Q: The target is a STAS domain-containing protein from Archaea.

Its sequence: MRNEDVFIRKTTNYRVWIDETGIGRIRILKRINFKTLASLFEELHGEIKKRINEGKVHIVFYISKSLYEEMSVNAKDFLGFCQSCMGIKFELVLIGL

The starting minibinder: MLSEEEYSRAQARRVRRYLRDEGGWSFEKLDAFRKFADGLSPDERLRFLRMVMRVLFGVPLKQ

Backbone model:
């Protein structure tokens, strides 16, 4: 078994990976719309499920405070919906600036 | 043939029933789902519905 990050997507706009402990991580680097956000979440969830046999999917979402404030109401509400309703362990991390 | 708005709303009602019947969601959660989905454009709504079905139940959104 490897103790390395597994990158799912790596673009100028975002990075999506599964770390060595099996936690899924999404880092937003540039402005993102709702449809892209939902697609990244779905893809990462599916990739984690392929790799685990039991337990909740754990996803950590990283975004700068400024980019978060630029998100549409629909996109912000989506993140809240994921956190409260989707049956996963979901963490939102606001990083500086 | 249904418009994009009518089609996506019909799909939202189908997913809401699935959440109630298979997901066991409370009225409060179902109401939150409906209100959120109602505020989306047709394209956004279908993307959201597809994600919900895949994530919670592991199945595609039909049609």
């Amino acid at each position: 078994m490897r103790n390395e990050d597994v990158f799912i997507r790596k673009t100028t706009n975002y990075r999506v990976w599964i770390d060595e402990t099996g936690i899924g991580r999404i880092r937003i680097l540039k402005r993102i719309n709702f449809k892209t956000l939902a697609s990244l979440f779905e893809e990462l969830h599916g990739e984690i499920k392929k790799r685990i046999n039991e337990g909740k999917v754990h996803i950590v979402f990283y975004i700068s405070k400024s980019l978060y404030e630029e998100m549409s109401v629909n996109a912000k509400d989506f993140l809240g919906f994921c956190q409260s309703c989707m049956g996963i362990k979901f963490e939102l991390v606001l990083i500086g600036l | 043939m249904l418009s994009e708005e009518e089609y996506s709303r019909a799909q939202a009602r189908r997913v809401r029933r699935y959440l109630r019947d298979e997901g066991g969601w409370s009225f409060e959660k179902l109401d939150a789902f409906r209100k959120f989905a109602d505020g989306l454009s047709p394209d956004e709504r279908l993307r959201f519905l597809r994600m919900v079905m895949r994530v919670l139940f592991g199945v595609p959104l039909k049609q």

A: Every structure and every change in binding described here is a computed prediction, not a measurement.

Q: What does the binder mutation F36V do?

A: Predicted affinity is far lower. Phe36, in the binder's second helix, lies against target Phe34, Asn74, Asp77 and Phe78, and with valine there the binder cannot be placed reliably. The short, branched side chain probably fails to reach across this largely aromatic patch. The starting sequence remains the working design.

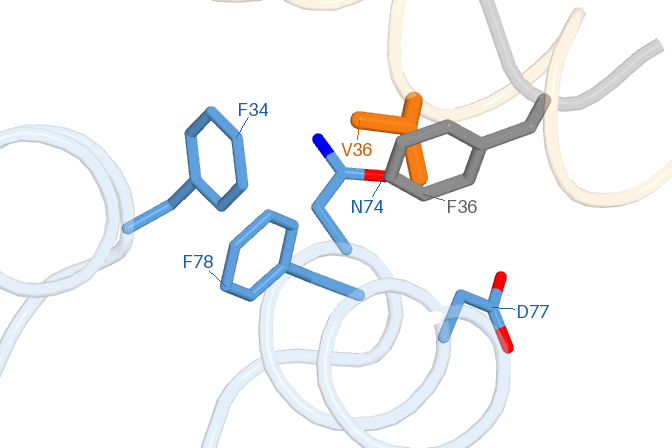
F36V beside target Phe34, Asn74, Asp77 and Phe78, with the old side chain gray, the new one orange and target residues blue. The close-ups each come from a single predicted structure, whose polar contacts are dashed; the discussion ignores those that don't recur across predictions.

Q: And R50K, in the third helix?

A: The modelled interface improves, and this candidate becomes the working design. Arginine and lysine both only graze target Glu42, while binder Arg54 loses its salt bridge to that residue, so the contacts do not explain the gain.

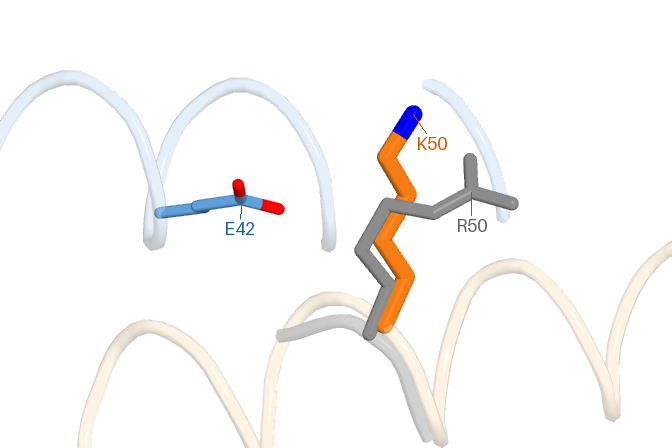
R50K near target Glu42.

Q: How does D43E fare?

A: Predicted affinity is lower, so the binder keeps Asp43. This third-helix residue rests against target Lys35. The longer glutamate keeps that contact and adds a salt bridge, and binder Arg47 gains contact with target Ala38. These changes look favorable, leaving the cause of the drop unclear.

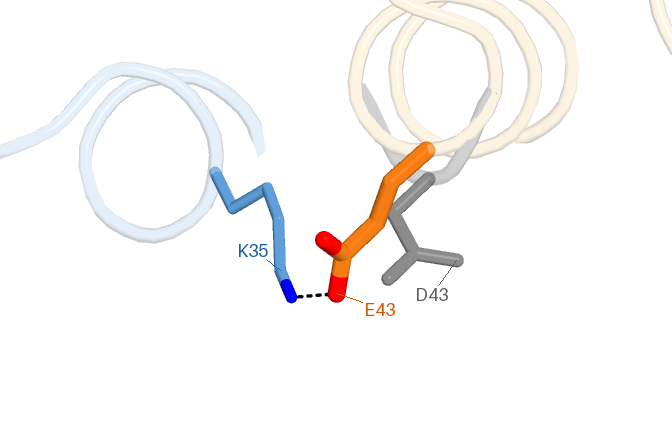
D43E beside target Lys35.

Q: What happens with V55S?

A: The modelled interface deteriorates sharply, and the mutation is dropped. Val55, in the binder's third helix, sits against target His45 and Met86, whereas serine yields no dependable binding arrangement. A small hydroxyl-bearing side chain is probably a poor substitute for valine's nonpolar surface here.

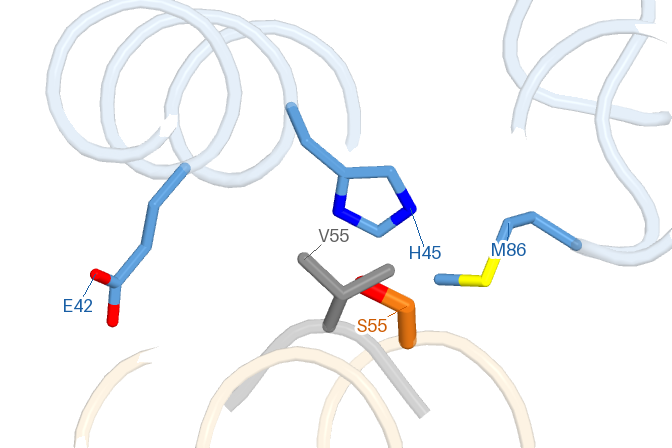
V55S with target Glu42, His45 and Met86.

Q: What about R47A?

A: Predicted affinity is higher, and R47A joins R50K in the working design. Arg47, in the binder's third helix, touches target Lys35 and forms a salt bridge with target Glu42. Alanine keeps only the first contact, but binder Phe36, Glu44 and Lys50 now pack against target Phe81, Asn74 and Glu42, respectively. Removing a long, positive side chain beside the target's lysine may let the surfaces settle together more easily.

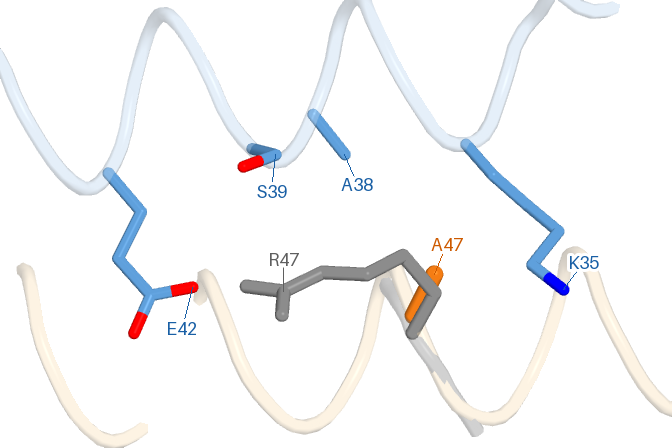
R47A with target Lys35, Ala38, Ser39 and Glu42.

Q: With Ala47 in the binder, what does D43E do?

A: Predicted affinity is essentially unchanged, and aspartate stays. It only brushes target Lys35, while glutamate packs against it and forms a salt bridge. Meanwhile, binder Glu44 loses its packing against target Asn74. In neither background does the added charge pair bring a net benefit.

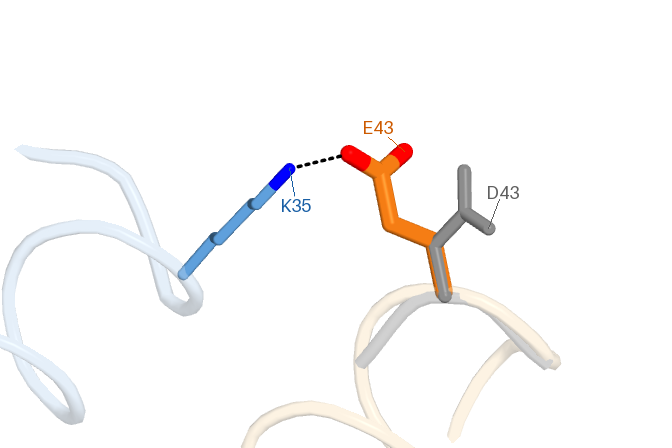
D43E next to target Lys35.

Q: How about K29D, in the second helix?

A: This candidate has much lower predicted affinity and is set aside. Binder Lys29 leans on target Cys85, but aspartate finds no lasting partner. Binder Phe36 also loses target Phe81, and target Asn74 loses both its hydrogen bond to the binder's Gly39 backbone and its packing with binder Glu44. Lysine's long carbon chain may provide reach that aspartate lacks, though the reversed charge could also matter.

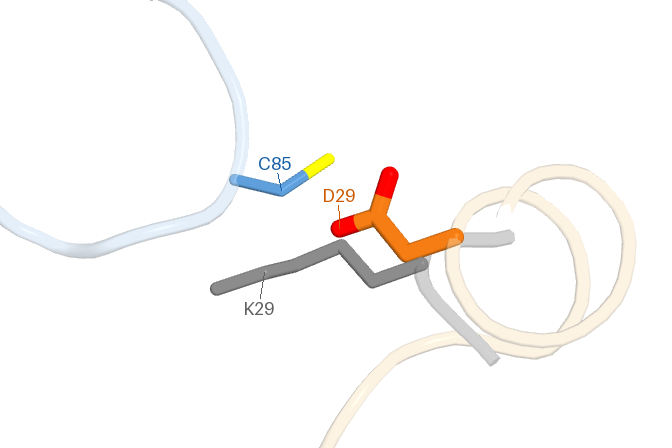
K29D beside target Cys85.

Q: What comes of W25Y?

A: The modelled interface deteriorates severely, so tryptophan is retained. From a binder loop, Trp25 covers target Phe81 and Cys85; with tyrosine, the binder's position becomes uncertain. Being aromatic is apparently not enough, and the site may need the breadth of tryptophan's two rings.

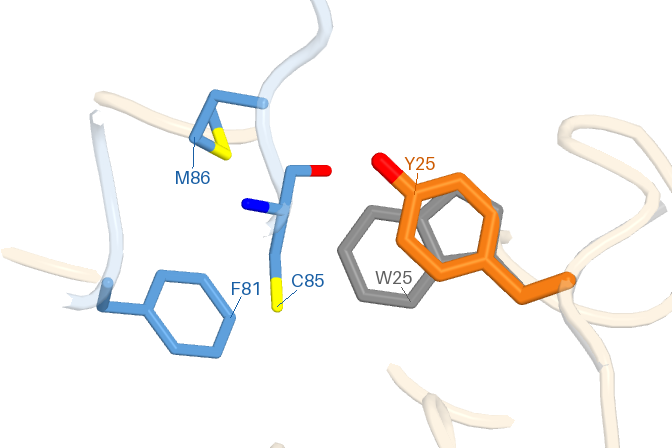
W25Y laid onto the earlier design's pose, with target Phe81, Cys85 and Met86.

Q: And V55Q?

A: Predicted affinity is far lower, and valine stays. Its contacts with target His45 and Met86 give way to a complex that cannot be modelled with confidence. Glutamine is longer than serine yet does similarly poorly, suggesting that polarity is part of the trouble at this position.

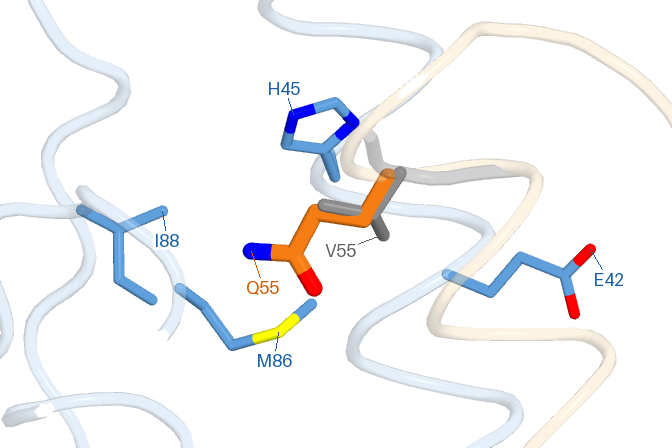
V55Q with target Glu42, His45, Met86 and Ile88.

Q: What if K50R restores the binder's original arginine?

A: The modelled interface holds about level, and the working design keeps Lys50. Lysine here packs against target Glu42 and forms a salt bridge with it, whereas arginine hardly reaches it, and binder Glu44 stops packing against target Asn74. These contacts seem dispensable, and lysine's earlier advantage does not show once the binder carries Ala47.

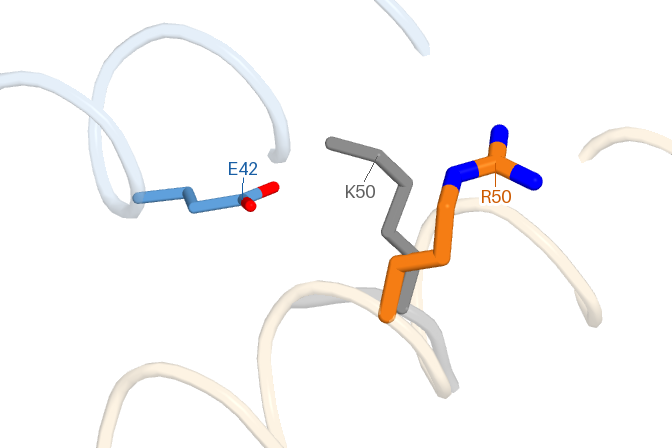
K50R near target Glu42.

Q: How does the combination F36M+D43R+F48V do?

A: It is discarded, with much lower predicted affinity. Binder Phe36 contacts target Phe34, Asp77, Phe78 and Phe81, of which methionine keeps only Phe81. Phe48, in the binder's third helix, touches all three of those phenylalanines, but valine misses Phe81. Binder position 43 just skims target Lys35 either way, and binder Glu44 and Met51 lose packing with target Asn74 and Ala38, respectively. Thinner coverage of the aromatic patch is a plausible cause, but no single mutation can be blamed.

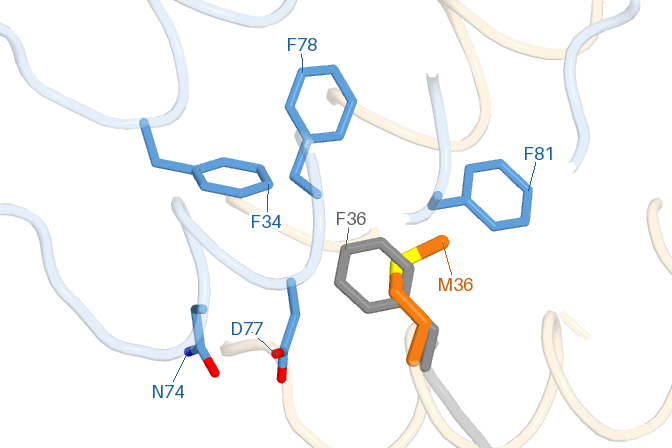
F36M with target Phe34, Asn74, Asp77, Phe78 and Phe81.

Q: What is the effect of M51R?

A: The modelled interface deteriorates greatly, so methionine remains. From the binder's third helix, Met51 reaches target Ala38, Glu42, Phe78 and Met86. Arginine leaves no trustworthy model of the complex. Although a target glutamate is nearby, putting a charge among these mostly nonpolar neighbors is probably costly.

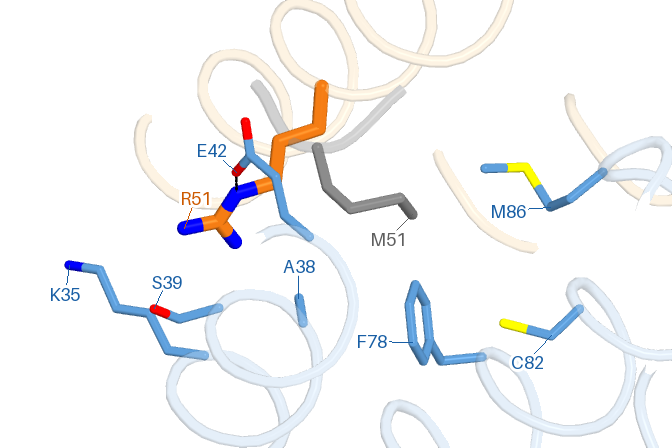
M51R with target Lys35, Ala38, Ser39, Glu42, Phe78, Cys82 and Met86.

Q: And L40K, in the loop between the second and third helices?

A: Predicted affinity is much lower, and leucine is kept. Both side chains touch target Phe34 and Asn74, and lysine adds a hydrogen bond to Asn74. Binder Met51 and Val55 also gain contact with target Phe41. However, target Asn74 loses its bond to the binder's Gly39 backbone and its packing with binder Glu44, while binder Ala47 loses target Lys35. Those losses, or a charge beside an aromatic ring, may outweigh the additions.

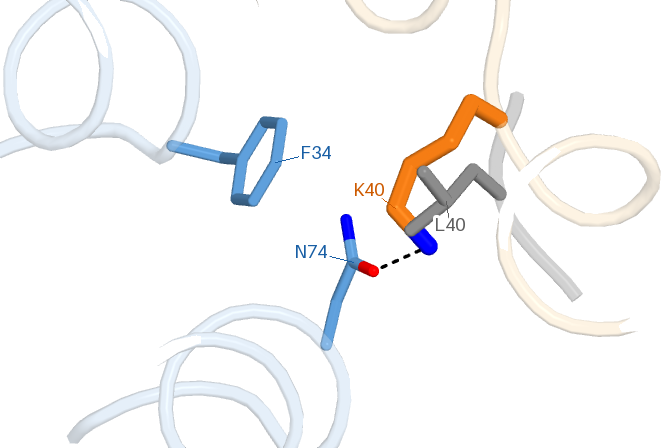
L40K beside target Phe34 and Asn74.

Q: What does F36L+K50R+L56Q give?

A: The modelled interface improves, and all three mutations enter the working design. Binder Leu36 gives up target Phe34 but holds Asp77, Phe78 and Phe81. Binder Arg50 only grazes target Glu42, losing lysine's salt bridge. In the third helix, binder Gln56 keeps leucine's packing against target Met86 and adds a hydrogen bond to its backbone.

Elsewhere, binder Trp25 reaches target Met86, binder Lys29 hydrogen-bonds to the backbone of target Cys85, and binder Ala32 meets target Phe81. Binder Glu44 and Met51 lose target Asn74 and Ala38, respectively. Since K50R alone is neutral, the gain probably involves F36L, L56Q or both, but their shares cannot be separated.

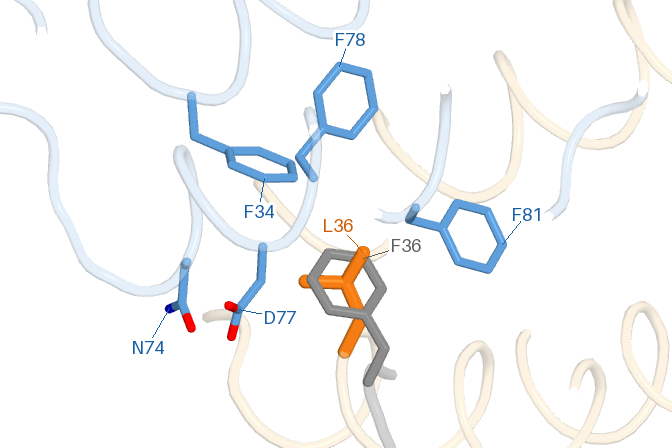
F36L with target Phe34, Asn74, Asp77, Phe78 and Phe81.

Q: How about A32D+G39S+M51R?

A: Predicted affinity is far lower, and none is carried forward. In the binder's second helix, Ala32 touches target Phe81 and the Gly39 backbone bonds to target Asn74, while binder Met51 lies against target Phe41, Glu42, Phe78 and Met86. With all three replaced, no reliable arrangement emerges. M51R is very damaging alone and could account for this, leaving the effects of the other two unknown.

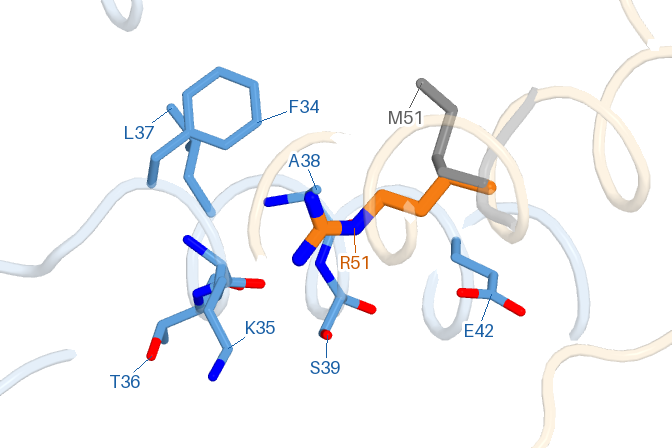
M51R laid onto the earlier design's pose, with target Phe34, Lys35, Thr36, Leu37, Ala38, Ser39 and Glu42.

Q: What happens with L36A+L40M+A47F?

A: The modelled interface deteriorates badly, and the working design stands. Beforehand, binder Leu36 covers target Asp77, Phe78 and Phe81, binder Leu40 meets target Phe34 and Asn74, and binder Ala47 touches target Lys35. Afterward, the placement is too uncertain to assign contacts. Alanine might leave a gap and phenylalanine might crowd the target, but none of these mutations is seen alone.

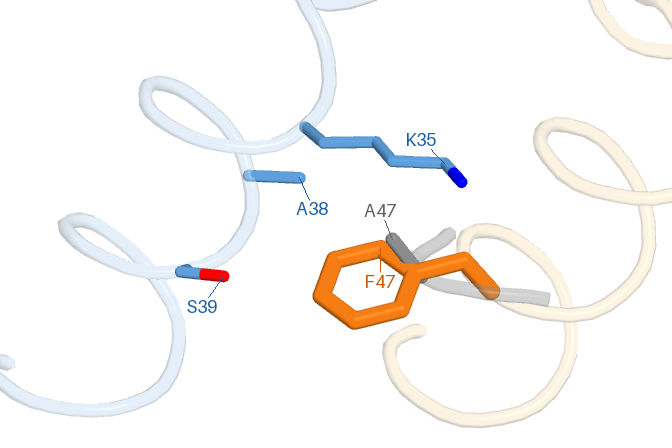
A47F with target Lys35, Ala38 and Ser39.

Q: And F33L by itself?

A: Much lower predicted affinity rules this candidate out. Phe33, in the binder's second helix, contacts target Phe81. Leucine does too, and the only contact lost is between binder Ala47 and target Lys35. That hardly explains so large a drop; perhaps the ring fits more closely or supports the binder's own fold.

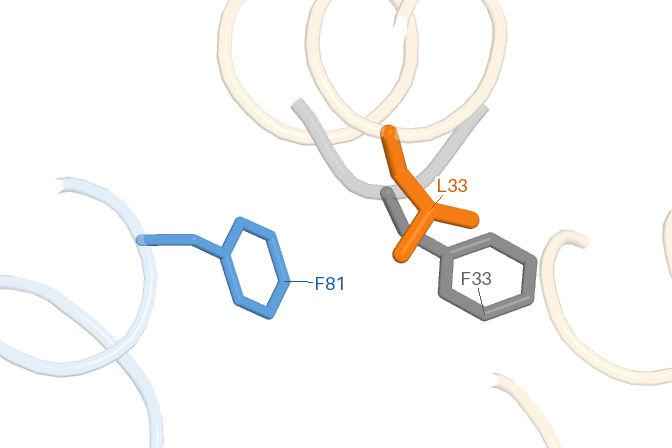
F33L beside target Phe81.

Q: Where does R54M lead?

A: To lower predicted affinity, so the binder keeps Arg54 in its third helix. Either side chain rests against target Glu42, and the mutation brings binder Met51 back into contact with target Ala38. A positive charge near the glutamate may help even without a steady salt bridge.

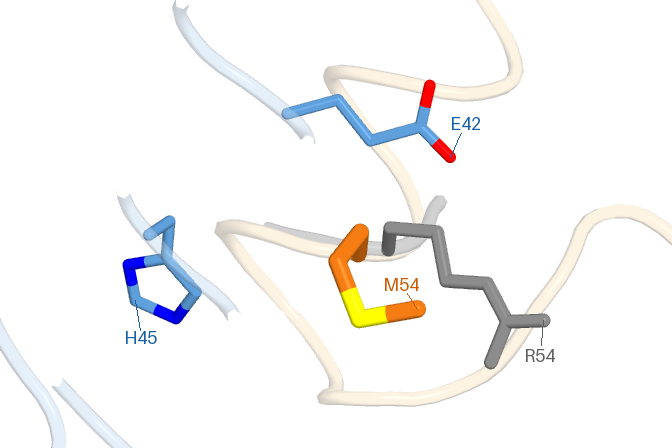
R54M with target Glu42 and His45.

Q: What does V55I do?

A: The modelled interface deteriorates, and valine is retained. Isoleucine preserves the contacts with target His45 and Met86, and the loss is milder than with serine or glutamine. Together, the three candidates suggest a snug nonpolar site where even an extra carbon fits less well.

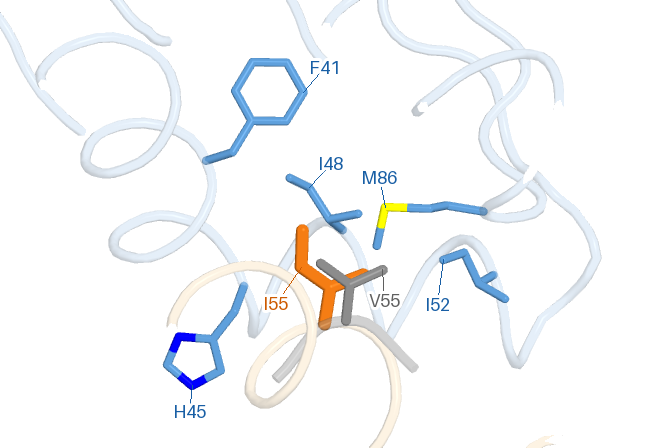
V55I with target Phe41, His45, Ile48, Ile52 and Met86.

Q: Which design is best overall?

A: The working design, whose predicted affinity is far higher than the start's and whose interface is modelled with confidence. It carries F36L+R47A+L56Q, with position 50 back at arginine.

Its sequence: MLSEEEYSRAQARRVRRYLRDEGGWSFEKLDAFRKLADGLSPDERLAFLRMVMRVQFGVPLKQ

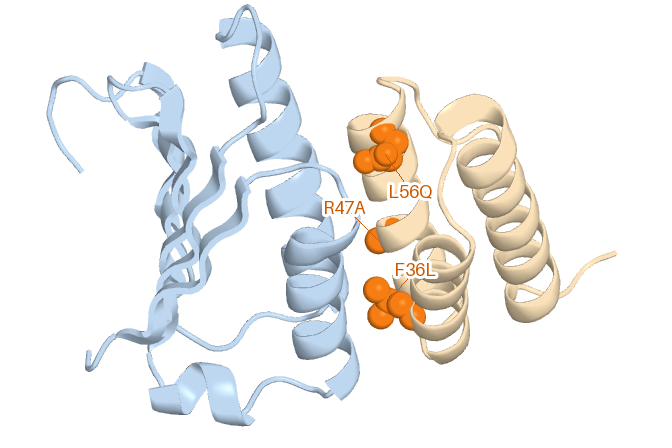
The whole final complex, with the target pale blue, the binder pale orange and side chains that differ from the start as orange spheres.

Q: So what does this target want from a binder?

A: The predictions favor broad nonpolar coverage of target Phe34, Phe78, Phe81, Cys85 and Met86. The binder supplies it with rings at Trp25, Phe33 and Phe48, leucine or phenylalanine at position 36, and aliphatic side chains at Leu40, Met51, Val52 and Val55. The case for Phe48 and Val52 rests mainly on their contacts, since neither is changed alone.

Around that core, they favor a binder with a long Lys29 beside target Cys85, a small Ala47 beside target Lys35 and a positive Arg54 near target Glu42. The best model also has hydrogen bonds from binder Gln56 to the backbone of target Met86, and between the binder's Gly39 backbone and target Asn74.

They disfavor shrinking the binder's side chains at 25 or 33, aspartate at 29, valine at 36, a positive charge at 40 or 51, and polar or larger residues at 55. An extra salt bridge to target Lys35 brings no predicted gain, so nonpolar fit appears to count for more here than added charge pairs.